# Fitting a nanobody to a glucose EIIA domain

A histidine sits on a strand of our target, with another histidine nearby and hydrophobic side chains around it. The target is the EIIA type-1 domain of the glucose-specific PTS component EIIBCA from Corynebacterium glutamicum. Every structure and outcome here is computed, and no binding has been measured.

Our target: DPIFAAGKLGPGIAIEPTGNTVVAPADATVILVQKSGHAVALRLESGVELLIHIGLDTVQLGGEGFKVHVERKQQVKAGDPLITFDPEFIRSKNLPLITPVVVSN

Our starting nanobody: EVQLVESGGRLVRTGGSLRLSCAASGYTYSRYFSGWFRQAPGKEREVVAAISGSGGGTWYADSVKGRFTISRDNAKNTVYLQMNSLKPEDTAVYYCARLDLDLDPDDELGYKTYWGQGTQVTVSS

This is the structural model for those sequences.
């Protein structure tokens, strides 16, 4: 199953992924897609800005292992795919997959 | 450049308690994600607990829920891990990590994660 927090912002500040696709947790506008595909930020209809950062140190992968499905300014609905990543590849690089999901404003 | 220094690891008996500290120095940011990780010999590094610097929540691995508490003191730029009811399987090198969230997201470097050098916790029976 893909990892996602679609329609559910739980009490935590992070997820440990069990799948390979980050989805929008709620209807939102994409406000940032990091160049190397490892992070995305959303502005929710409430005005909350949410940063989803896949793994730690994953910027060093230079985009390898990530497939981005969205672009800046795009409107998305809860459940829409944002980024697909390759968990086995990332783990093979000894990088943690714990994924911060934090309010950024 | 941010530097993280862990302290507090030592030998303790099963059932004992220990508090780890992770002091950050250098340039500091108000918004961050911070966590404690551990690595036992022959095992992959695993996340233990995490906290946000801006007042969000905490997160705990199931294996430590109810026994470990992560906390922070932003005035001292320090994150703590209180470990109670320690078990031999908690034996590991404990690392702190910090992802600073105030950096310009258009920066080519992206969001950078800082790691400490680790502190050894050994729990004897």
């Amino acid at each position: 199953d893909p990892i996602f927090a679609a329609g559910k912002l739980g009490p935590g500040i992070a997820i440990e992924p069990t799948g390979n696709t980050v989805v929008a947790p709620a209807d939102a506008t994409v406000i940032l897609v990091q160049k190397s595909g490892h992070a995305v930020a959303l502005r929710l209809e409430s005005g909350v800005e949410l940063l989803i950062h896949i793994g730690l140190d994953t910027v060093q992968l230079g985009g390898e292992g990530f497939k981005v499905h969205v672009e800046r300014k795009q409107q998305v609905k809860a459940g829409d795919p944002l980024i697909t990543f390759d968990p086995e590849f990332i783990r093979s690089k000894n990088l943690p997959l714990i994924t911060p999901v934090v309010v950024s404003n | 450049e941010v530097q993280l220094v862990e302290s507090g690891g030592r030998l303790v008996r099963t059932g004992g308690s220990l508090r780890l500290s992770c002091a950050a120095s250098g340039y500091t940011y108000s918004r961050y994600f911070s966590g404690w990780f551990r690595q036992a010999p022959g095992k992959e590094r695993e996340v233990v607990a995490a906290i946000s610097g801006s007042g969000g929540g905490t997160w705990y691995a199931d294996s430590v829920k109810g026994r470990f508490t992560i906390s922070r003191d932003n005035a001292k730029n320090t994150v703590y891990l209180q470990m109670n009811s320690l078990k031999p399987e908690d034996t590991a090198v404990y690392y702190c990590a910090r992802l600073d969230l105030d950096l310009d997201p258009d920066d080519e470097l992206g969001y950078k994660t800082y790691w400490g050098q680790g502190t050894q916790v050994t729990v004897s029976s």

We number each chain sequentially, without an antibody scheme. That histidine is the target's H53, and the binder's L99 and Y111, both in CDR3, lie against it. Nearby, the binder's F33, F37 and W59 cover hydrophobic surface.

## L101W/Y111E

These CDR3 changes are predicted to stabilize the complex greatly. The binder's L101 touches the target's V102, while tryptophan also reaches L51 and S104. The binder's Y111 rests on the target's A39, L51 and H53, whereas glutamate hydrogen-bonds to H38 and H53 and touches V59.

A carboxylate plausibly suits the histidines, and a broad ring the hydrophobic patch, though we cannot divide the credit. This design becomes the running best.

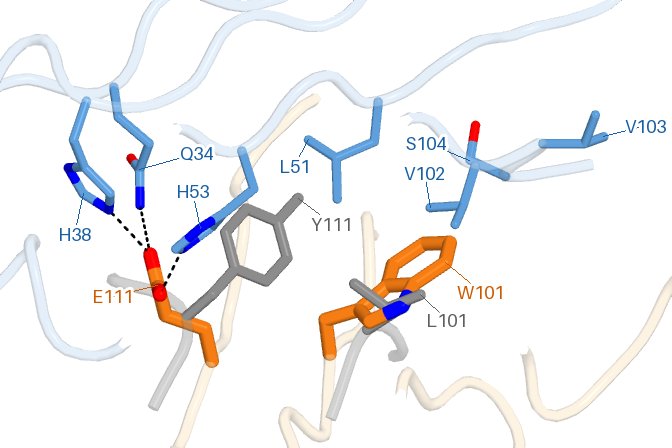
Y111E and L101W near the target's H38, L51, H53 and V102, with old side chains gray, new ones orange and target residues blue. These views use one predicted model apiece and draw its polar contacts as dashes; the text counts only contacts that most of the models share.

## G57F/L103N/E111N

This design is predicted to destabilize the complex severely, so we leave it. The pose changes, and the binder's N111 loses the histidine bonds, perhaps because a neutral amide replaces a carboxylate poorly. In CDR2, F57 finds the target's A14 and P100, where glycine only grazed P11 and I13. Binder position 103 still meets the target's L32.

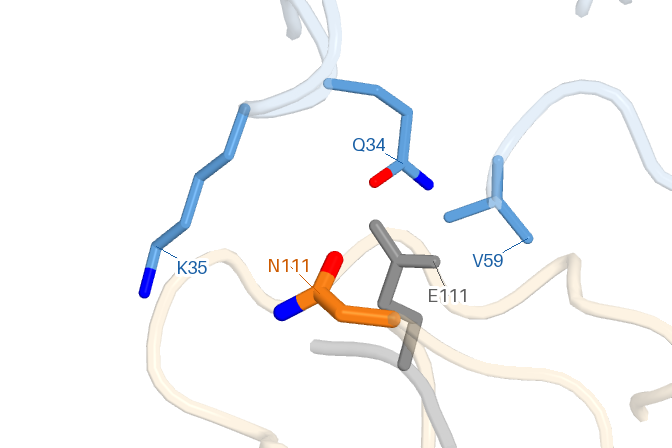
E111N near the target's Q34, K35 and V59, with the old binder laid onto the new pose.

## R31S/E111V

Strong destabilization is predicted here, and the running best stands. The binder's V111 touches the target's Q34 and H53, but its side chain cannot hydrogen-bond. In CDR1, S31 gives up arginine's bond to the backbone of the target's S104. Either loss could contribute.

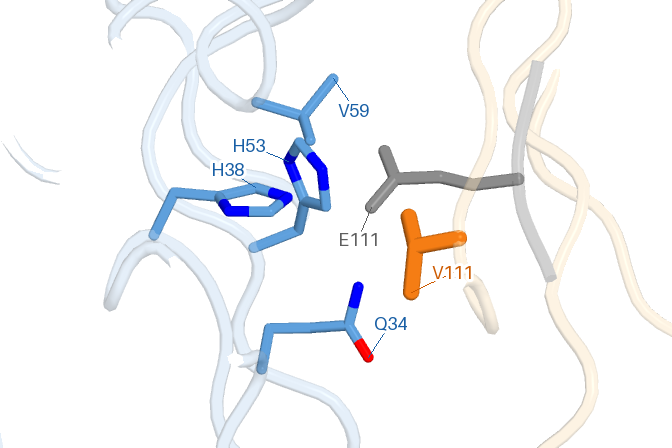
E111V beside the target's Q34, H38, H53 and V59.

## L99S/E111H

Together these are predicted to destabilize the complex sharply, and neither is kept. The binder's H111 bonds to the target's H53 but no longer to H38. Serine at binder position 99 only brushes the target's L56, where leucine covered both L56 and H53, probably leaving a gap.

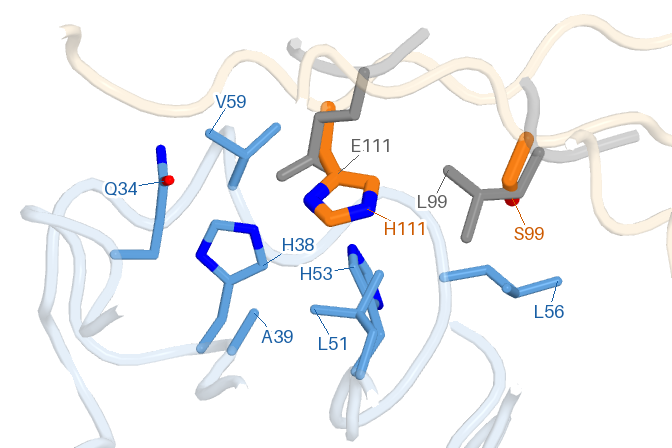
E111H and L99S with the target's H38, H53 and L56.

## S52D/D107I/E111D

Predicted stability is about unchanged, so the running best stays. The binder's D111, though shorter than glutamate, preserves the histidine bonds. In CDR2, D52 trades the target's I13 for G12 and V102, and in CDR3, I107 loses a salt bridge to the target's R72. Gains and losses may cancel.

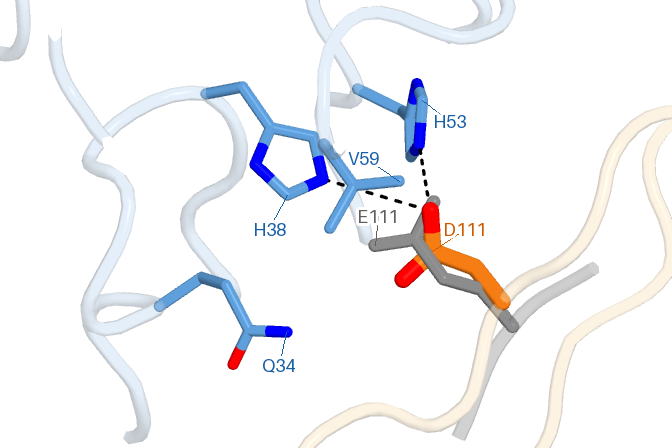
E111D facing the target's H38 and H53.

## R31N/S52D/G110L/T113V

This design is predicted to stabilize the complex slightly, and becomes the running best. The binder's D52 keeps serine's contact with the target's I13 and adds V102, a possible source of the gain. N31 drops the bond to the target's S104, which therefore looks dispensable. In CDR3, position 110 still has no steady partner, and V113 lies against the target's D57 as threonine did.

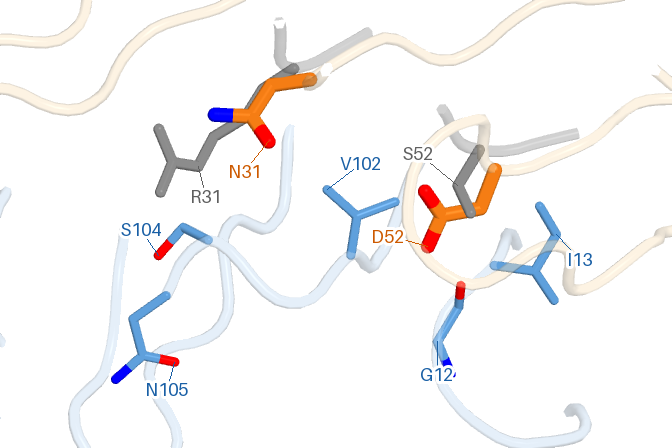
S52D and R31N near the target's I13, V102 and S104.

## F33V/A50W/L109N

The prediction is a heavily destabilized complex, and we discard these changes. In CDR1, V33 loses phenylalanine's hold on the target's I13 and A14. The much larger W50 of CDR2 now occupies that surface, and the pose shifts, possibly through crowding. In CDR3, N109 surrenders leucine's packing against the target's L32, Q34 and L51, along with a backbone bond to Q34.

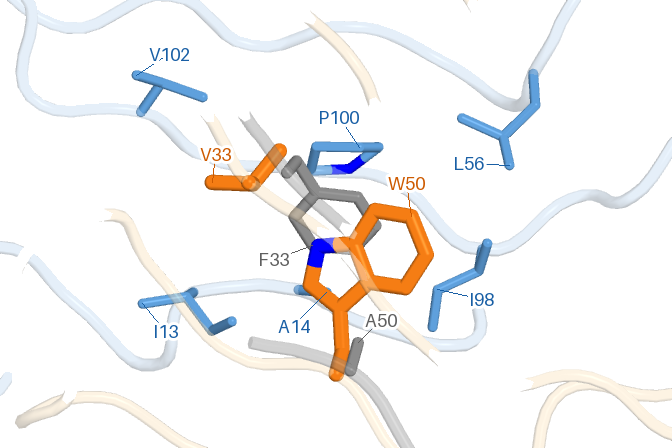
F33V and A50W against the target's I13, A14, L56 and P100.

## D52S/D107G/E111D

These changes are predicted to destabilize the complex greatly and are dropped. The binder's D111 still bonds to the histidines, but S52 loses the target's V102, and G107 loses the target's I31 and R72. Since an earlier design tolerated D111 without the salt bridge, the contacts explain this only partly. Glycine may loosen CDR3, or D52 may have compensated before.

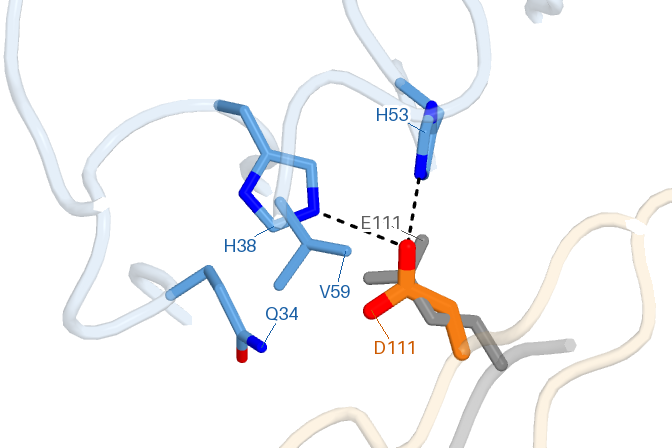
E111D among the target's Q34, H38, H53 and V59.

## W101F/D102R/D107Y/E111Y

Here the complex is predicted to be far less stable, so nothing carries forward. The binder's Y111 bonds to the target's H38 but only rests on H53. Y107 exchanges the salt bridge with the target's R72 for a hydrogen bond to its R43. The binder's F101 still covers the target's L51 and V102, and binder position 102 remains unengaged. Removing so much negative charge from CDR3 may be the cost.

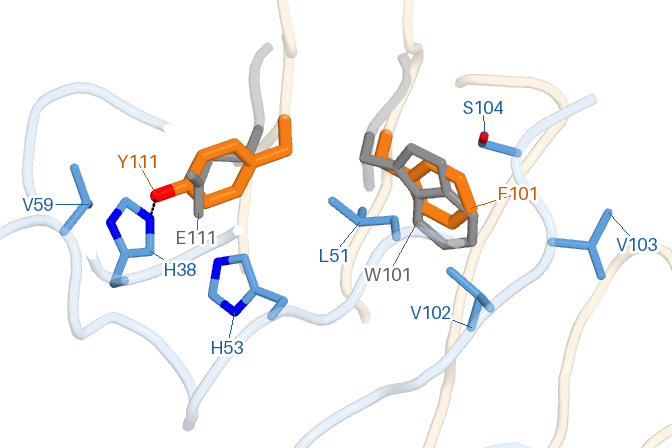
E111Y and W101F beside the target's H38, L51, H53 and V102.

## N31D/W101F/D106N/D107G

A large destabilization is predicted, leaving the running best in place. The binder's G107 forfeits the salt bridge to the target's R72, and N106 loses a faint touch on that arginine. F101 keeps the target's L51 and V102 and adds H53, while binder position 31 stays out of steady contact. The binder's E111 is unchanged, so glutamate alone seems insufficient.

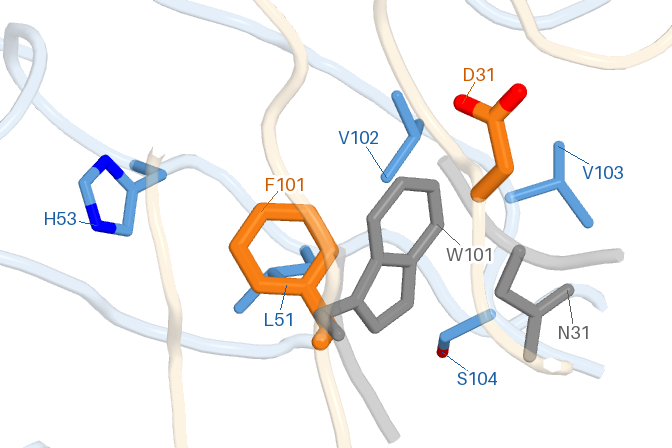
W101F and N31D with the target's L51, H53, V102 and S104.

## W101F/D102R/L103E/E111D

This combination is predicted to destabilize the complex strongly, and we set it aside. The binder's D111 holds the histidines and adds a bond to the target's Q34, but F101 slips from the target's V102 toward H53. The binder's R102 and E103 find no steady partner. Leucine at 103 skimmed the target's I31, L32 and E49, hydrophobic and acidic surroundings that probably disfavor glutamate.

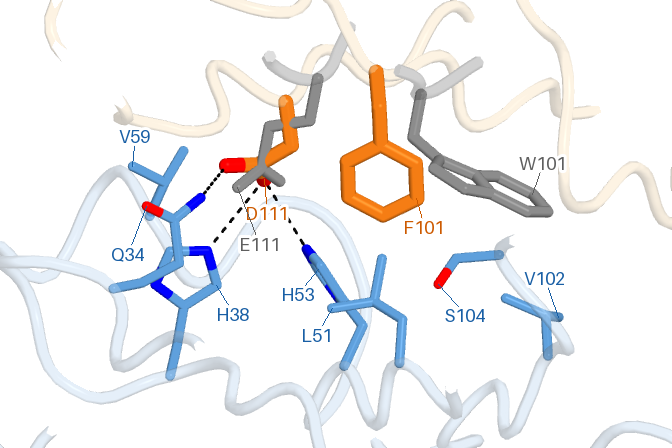
E111D and W101F near the target's Q34, H38, L51 and H53.

## F33R/T58V/D107W/E111L

The complex is predicted to be severely destabilized, and the running best remains. No reliable pose emerges, so we cannot read new contacts. We can suspect the charge placed at binder position 33, where phenylalanine covered the target's I13, A14 and P100, and the loss of the acids that held its R72 and histidines. The binder's T58, in CDR2, was only marginally involved.

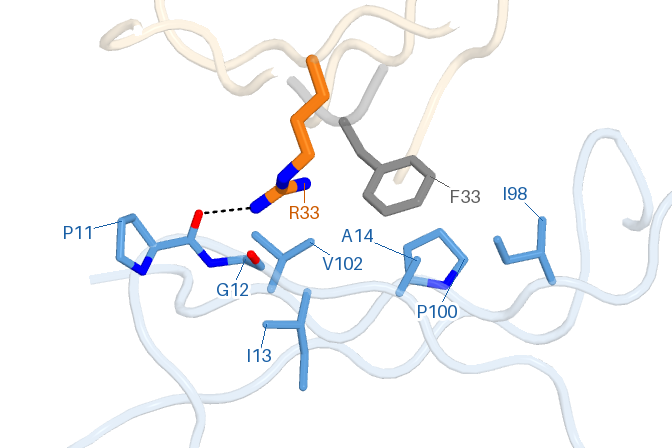
F33R with the target's I13, A14 and P100.

## S34M/G55S/L103I

These changes are predicted to stabilize the complex, giving a new running best. The binder's I103 settles against the target's L32, which leucine only skimmed, so its branched shape may fit better. In CDR2, S55 now grazes the target's I13, while position 34 in CDR1 has no steady contact before or after. Methionine could act within the nanobody, and we cannot single out any change.

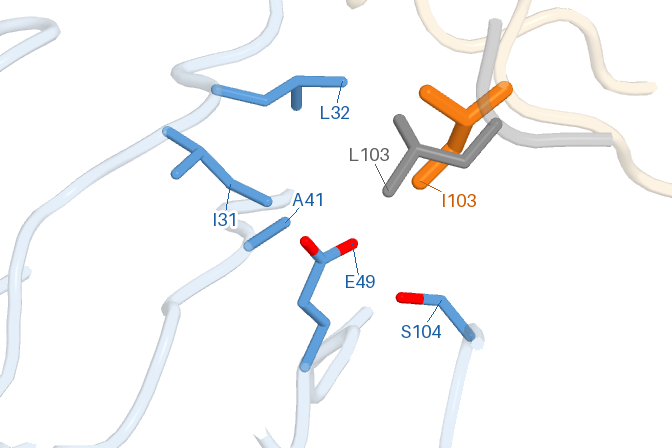
L103I beside the target's I31, L32 and A41.

## G57S/V113T

This pair is predicted to leave stability essentially where it is, and is not adopted. Binder position 113 meets the target's D57 with either side chain. The binder's S57 sits more firmly on the target's I13 than glycine did, but the binder's D52 loses that contact, suggesting an even trade.

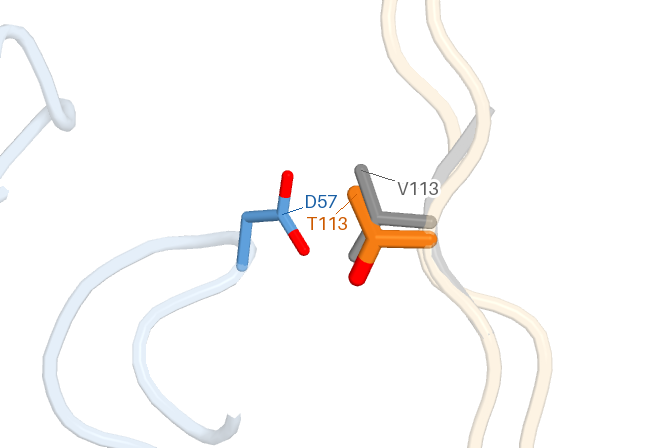
V113T next to the target's D57.

## What this target wants

The best design overall carries R31N/S34M/S52D/G55S/L101W/L103I/G110L/Y111E/T113V. It is predicted to form a far more stable complex than the start, with a confidently modelled interface.

Its sequence: EVQLVESGGRLVRTGGSLRLSCAASGYTYSNYFMGWFRQAPGKEREVVAAIDGSSGGTWYADSVKGRFTISRDNAKNTVYLQMNSLKPEDTAVYYCARLDWDIDPDDELLEKVYWGQGTQVTVSS

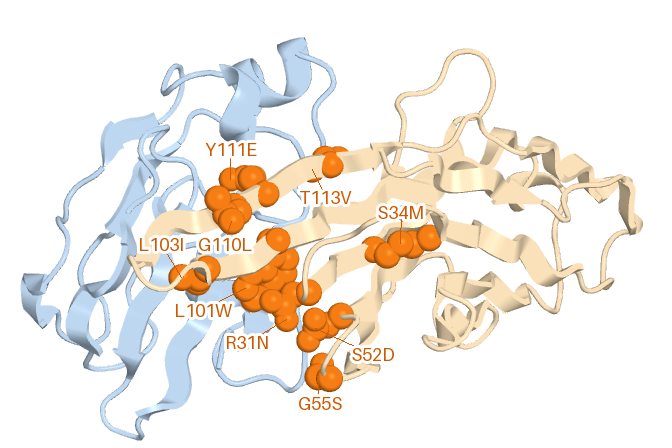
The whole final complex, with the target pale blue, the binder pale orange and side chains that differ from the start as orange spheres.

The predictions favor a carboxylate at binder position 111, bonded to the target's H38 and H53. Glutamate is the safer choice, since aspartate makes those bonds but holds level in only one combination.

Around this polar center, they favor hydrophobic cover. The binder's W101 lies on the target's L51 and V102, L99 on its H53 and L56, and I103 and L109 on its L32. The binder's F33 covers the target's I13, A14 and P100, with the binder's D52 alongside. The binder's F37, V47, W59 and W115 cover the region around the target's P96 and I98, though we never vary them. Binder position 31 needs no steady contact, and 113 accepts valine or threonine.

The predictions argue against a non-acidic residue at binder position 111, smaller side chains at 99, 101 or 109, loss of the ring at 33, and glycine at 107. Each warning comes from changes made in combination, so the firmest lesson is the overall pattern: give the histidines an acid, and keep the hydrophobic surface around them covered.